Student: The target is an ABM domain-containing protein from Alphaproteobacteria: MSWKPVVRMAELEIDPGAIETYRALLAEEIEASVALEDGVLSLNAVSIRDNPNKIRILEVYANREAYEAHLQTPHFLKYKTETSGMVTALTLIDVDPIAMRSKP
The starting minibinder is: MSKEEEKAAIIKMMMILEKAYITLQKIIERRYANASEEKRARAQRKLFKLDNKAMSKAFKKYLELQ
All structures and binding effects here are predicted by computer, not measured in a laboratory.

The first trial is E18W, in the binder's first helix. E18 forms a salt bridge with target R8, and both touches and hydrogen-bonds to target Y67. What happens?

Tutor: It comes out behind the starting design in the prediction, with no reliable placement on the target. Tryptophan cannot supply a negative charge for R8, which probably matters.

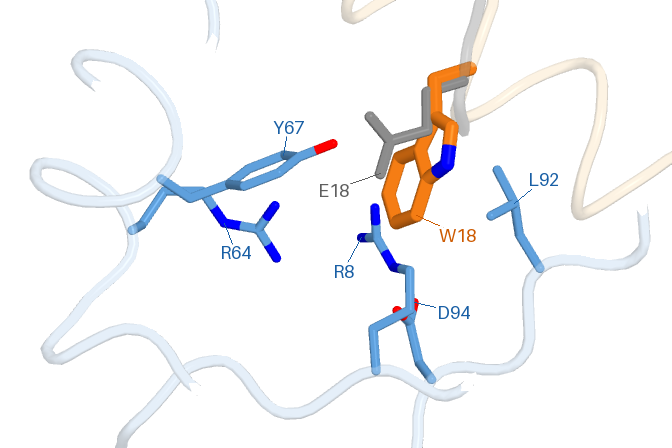
E18W overlaid on the earlier pose, with the old side chain gray, the new one orange, and target R8, R64, Y67, L92 and D94 blue. Only one of the repeated predictions is pictured each time, with dashes for its possible hydrogen bonds; the description keeps to bonds found in a majority of the models.

Student: On the same helix, Q25 hydrogen-bonds to the backbone of target L90 and L92 and touches T91. What about Q25T?

Tutor: That is inferior by the score, and its docking is uncertain. Threonine may be too short to reach that strand.

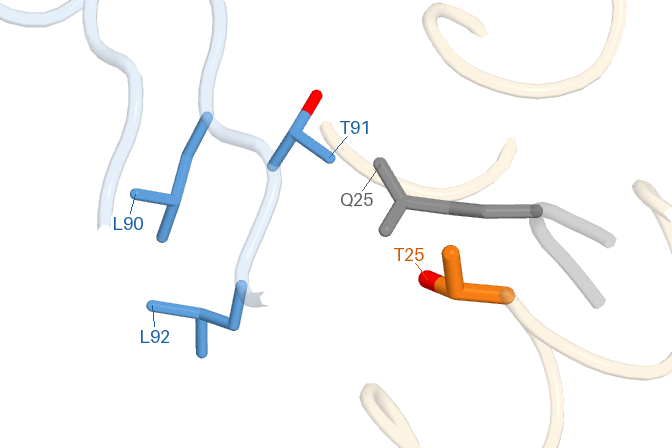
Q25T beside target L90, T91 and L92.

Student: E18P again replaces the partner of target R8 and Y67. How does it fare?

Tutor: It falls behind, with no dependable pose. Proline removes the charge and probably distorts the helix too.

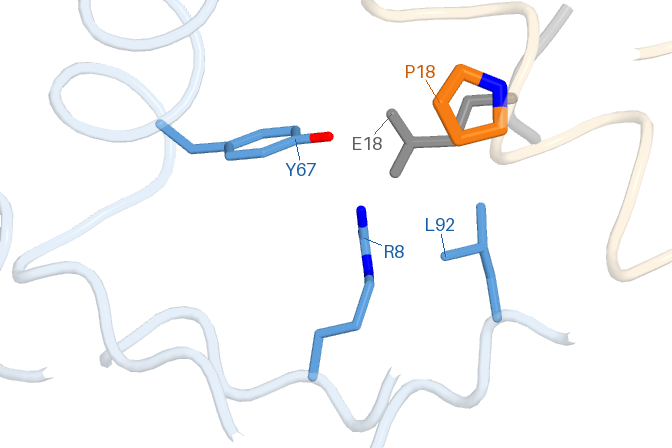
E18P overlaid on the earlier pose, with target R8, Y67 and L92.

Student: And Q25D, at the glutamine that bonds to the target's strand?

Tutor: Inferior by the score, with no clear binding mode. Aspartate is shorter and cannot donate a hydrogen bond to a backbone carbonyl, either of which could hurt.

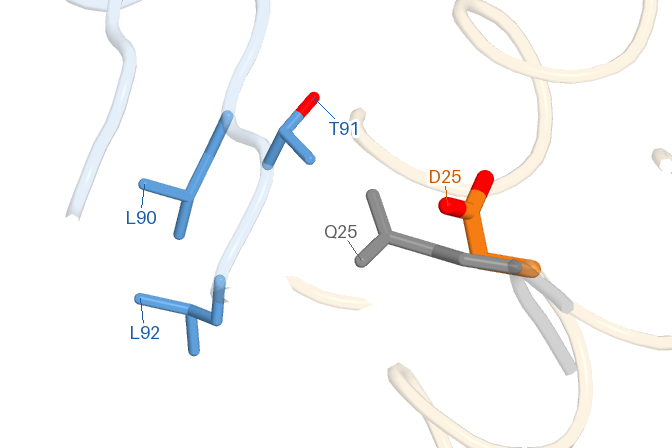
Q25D overlaid on the earlier pose, with target L90, T91 and L92.

Student: Binder Y21 hydrogen-bonds to the backbone of target L90. What does Y21L do?

Tutor: The prediction puts it behind and cannot place it reliably. Leucine lacks tyrosine's reach and hydroxyl, so that bond is presumably lost.

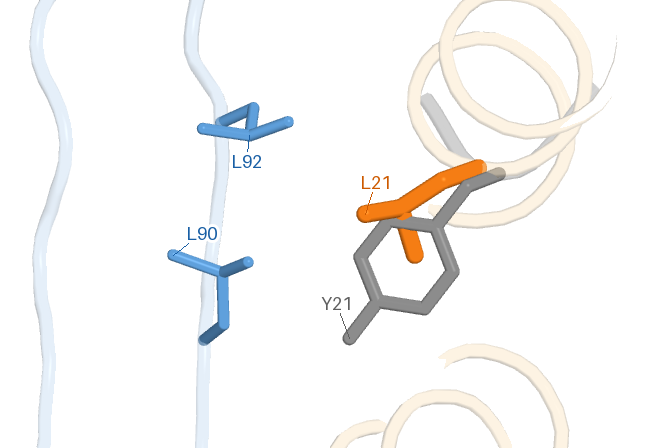
Y21L beside target L90 and L92.

Student: Binder M15 lies against target R64, Y67 and E68. How about M15R?

Tutor: It is inferior, and its position is unresolved. Arginine could pair with E68 in principle, but this patch may prefer an uncharged, greasy chain.

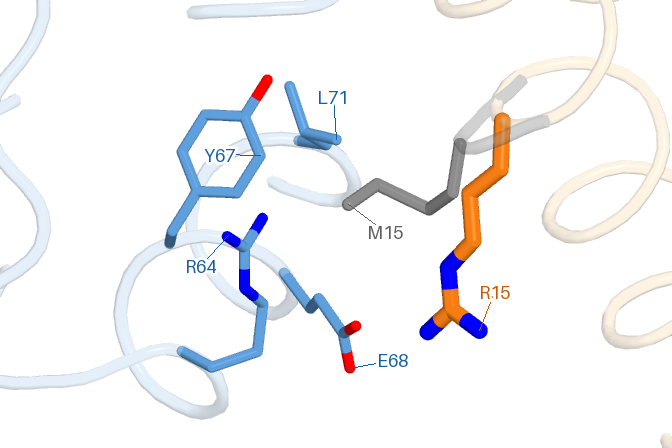
M15R beside target R64, Y67, E68 and L71.

Student: In the binder's second helix, F48 covers target V87, T88, A89 and L90. What follows from F48L?

Tutor: The design comes out behind, without a trustworthy pose. Leucine is still hydrophobic but probably covers less of that stretch than a flat ring.

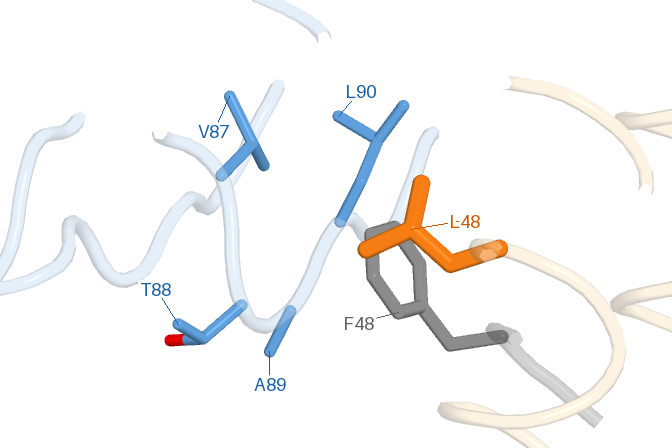
F48L beside target V87, T88, A89 and L90.

Student: A turn along, N52 hydrogen-bonds to the backbone of target S84. And N52T?

Tutor: By the score it is inferior, and no convincing complex emerges. Losing that bond may cost this version of the binder, though the cause is uncertain.

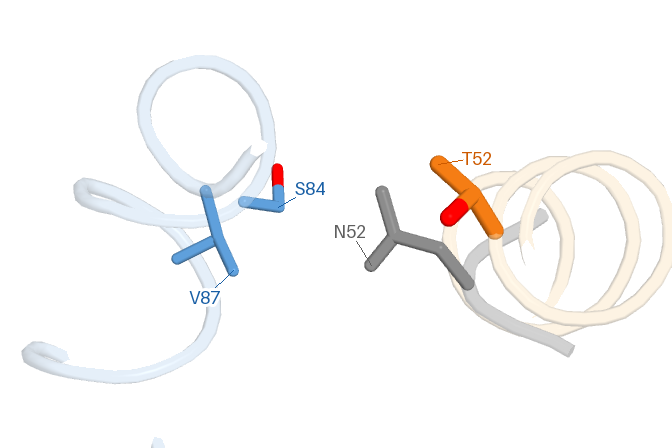
N52T beside target S84 and V87.

Student: Binder F59 rests against F76, L77 and K80 on a target helix. What about F59D?

Tutor: It lands behind, with its docking in doubt. Despite the nearby lysine, a small charged group likely suits F76 and L77 poorly.

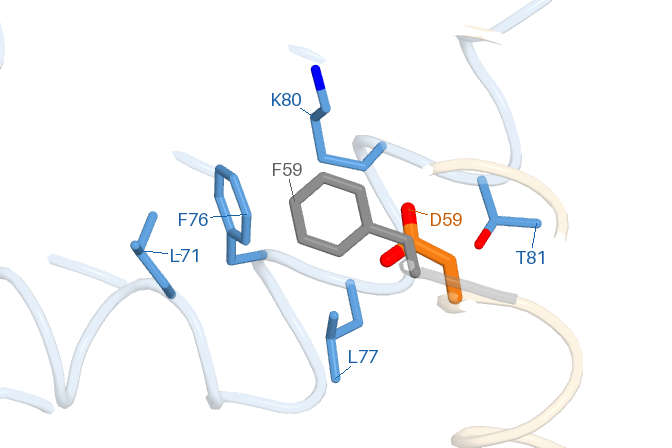
F59D beside target L71, F76, L77, K80 and T81.

Student: M15D puts an acid where methionine meets target R64, Y67 and E68. The result?

Tutor: Inferior, with no settled pose. Both charges fare badly here, suggesting that methionine's nonpolar packing is what counts.

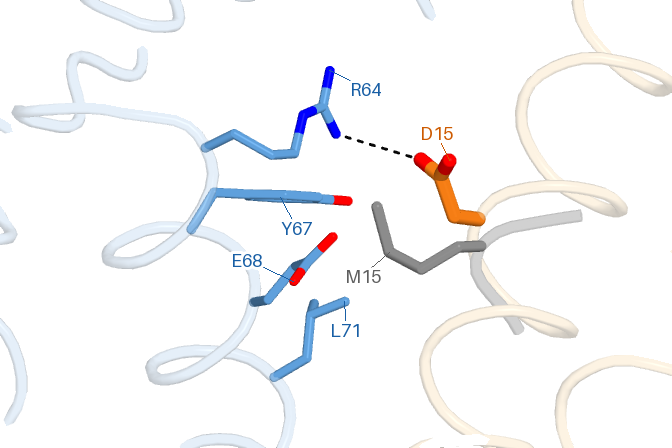
M15D beside target R64, Y67, E68 and L71.

Student: Early in the first helix, I11 touches target Q72. How does I11E do?

Tutor: It comes out behind and cannot be placed with confidence. Glutamate may give up useful nonpolar contact. The starting design is still the current lead.

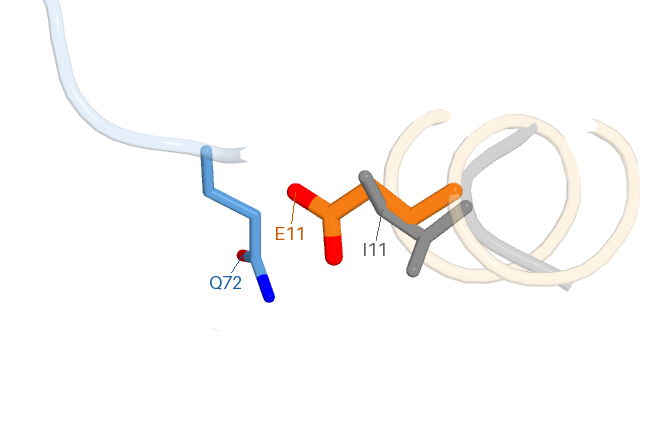
I11E overlaid on the earlier pose, with target Q72.

Student: Near the binder's end, Y62 touches target Q72 and L77 and hydrogen-bonds to Q72. What does Y62F bring?

Tutor: It comes out ahead in the prediction and becomes the current lead. The ring keeps both contacts without the hydrogen bond, while binder I11 gains contact with target E68, and binder M15 with target L71. The hydroxyl seems dispensable, and removing it may let the helices settle better.

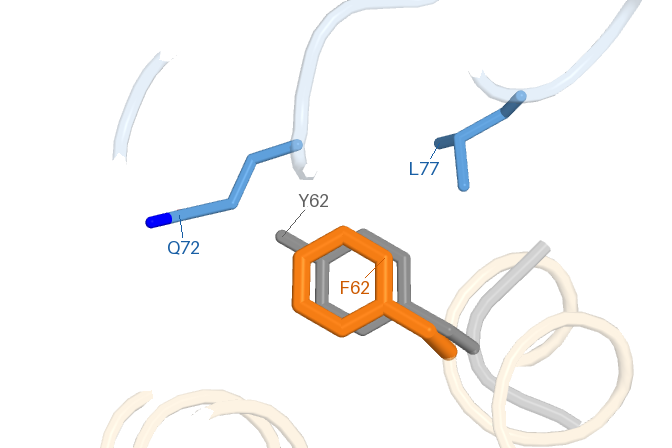
Y62F beside target Q72 and L77.

Student: With F62 carried forward, N52G removes the side chain bonded to target S84. What happens?

Tutor: It falls far behind the current lead, with no reliable pose. Glycine's flexibility may destabilize the second helix.

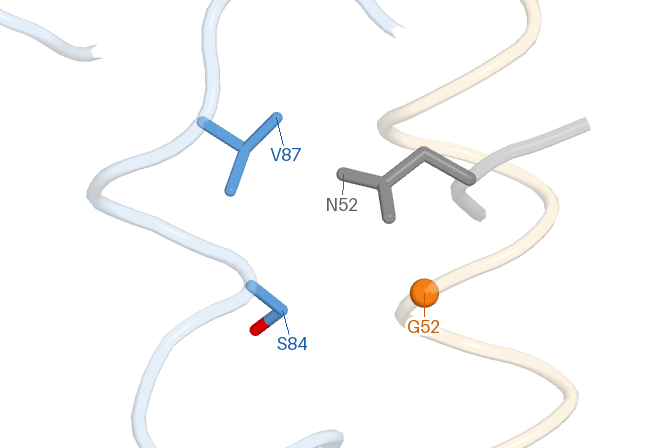
N52G beside target S84 and V87.

Student: And N52T, replacing that same partner of target S84, now alongside F62?

Tutor: This time it is about level. T52 makes no lasting target contact, and binder Q25 loses its bond to target L90. Binder I11, M15 and E18 gain contacts with target L71, R64 and L92, respectively. The S84 bond appears optional in this background, so a swap's effect can depend on the surrounding design. The current lead keeps N52.

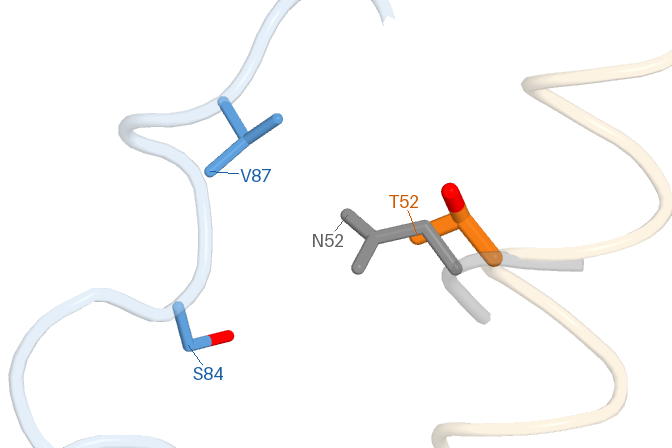
N52T beside target S84 and V87.

Student: In the first helix, I22 leans on target L92. What about I22A?

Tutor: Far inferior by the score. Alanine still touches L92, while binder I11 loses target E68. Touching is apparently not enough, and isoleucine's bulk probably fills space that a methyl group leaves empty.

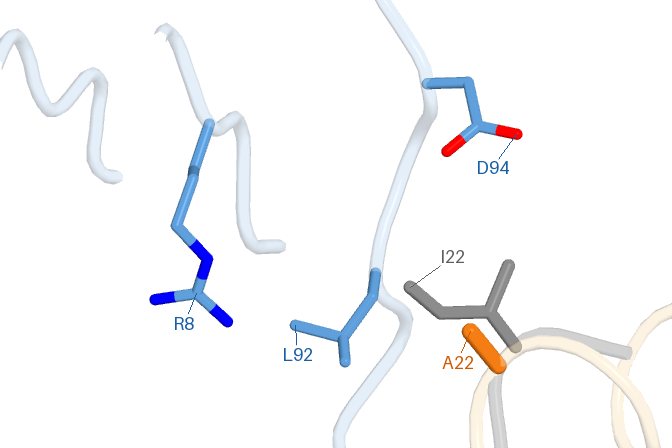
I22A beside target R8, L92 and D94.

Student: F48W enlarges the ring lying over target V87 through L90. How does it fare?

Tutor: The prediction leaves it far behind, with no credible docking. Tryptophan may be too bulky. With leucine also behind, this site seems sized for phenylalanine.

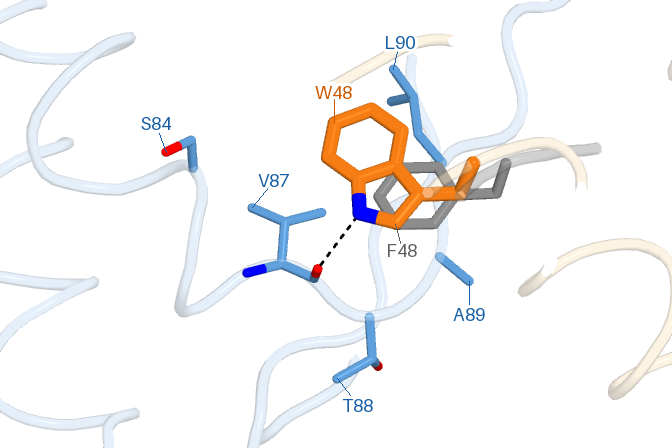
F48W beside target S84, V87, T88, A89 and L90.

Student: What if N52F replaces the asparagine bonded to target S84?

Tutor: It roughly ties, so the current lead stays. F52 rests against S84, and binder E18 and Y21 gain contact with target L92. However, binder M15 loses target L71, binder F59 loses target F76, and binder Q25 loses its bond to target L90. These changes may cancel out.

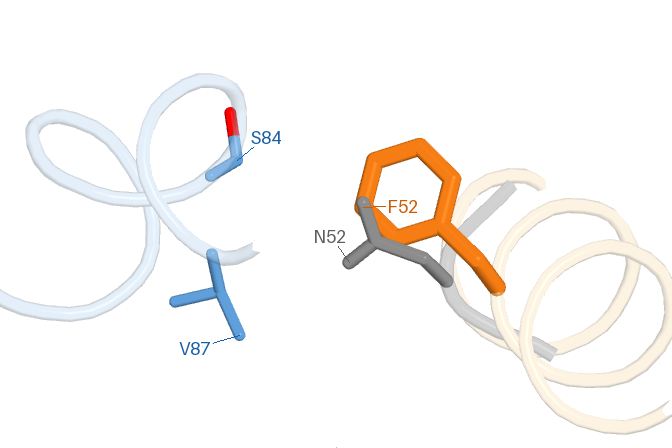
N52F beside target S84 and V87.

Student: M14, in the binder's first helix, has no consistent contact with the target. What does M14I do?

Tutor: It comes out far ahead in the prediction and becomes the current lead. I14 only grazes target L71, binder M15 loses contact with that residue, and binder Q25 and R45 lose bonds to the backbone of target L90 and T88, respectively. The contacts do not explain the gain. Perhaps the more rigid isoleucine improves the binder's own packing.

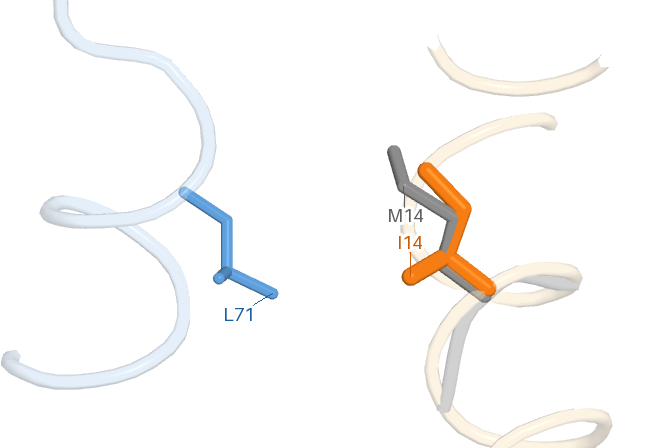
M14I beside target L71.

Student: Which design is best overall?

Tutor: The one carrying Y62F and M14I, which is far superior to the start by the score and has a confidently predicted interface: MSKEEEKAAIIKMIMILEKAYITLQKIIERRYANASEEKRARAQRKLFKLDNKAMSKAFKKFLELQ

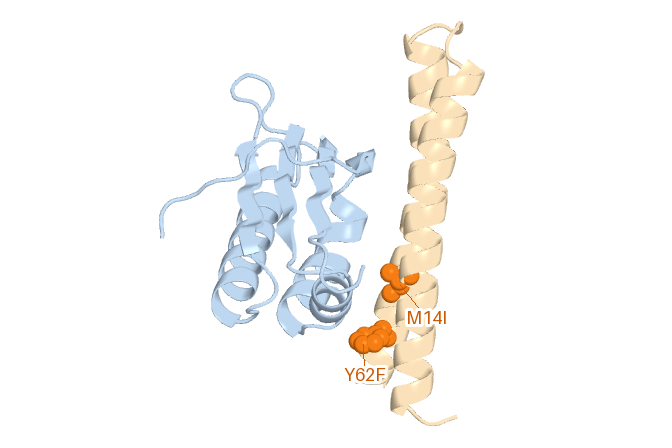
The final complex, with the target pale blue, the binder pale orange, and M14I and Y62F as orange spheres.

Student: So what does this target want from a binder?

Tutor: The predictions favor nonpolar packing around a few polar anchors. On the binder's first helix, those anchors are an acid at 18 for target R8 and Y67, and long hydrogen-bonding side chains, Y21 and Q25, for the target backbone at L90 and L92. Binder positions 11, 15 and 22 do best with sizeable hydrophobic side chains, and 14 prefers isoleucine to methionine.

On the second helix, the predictions favor phenylalanine at 48 for target V87 through L90, and at 59 and 62 for the patch around target L77. Once F62 is present, binder position 52 accepts asparagine, threonine or phenylalanine.

They disfavor acids at binder positions 11 and 59, either charge at 15, tryptophan or proline at 18, shorter side chains at 21, 22 and 25, a change of size at 48, and glycine at 52.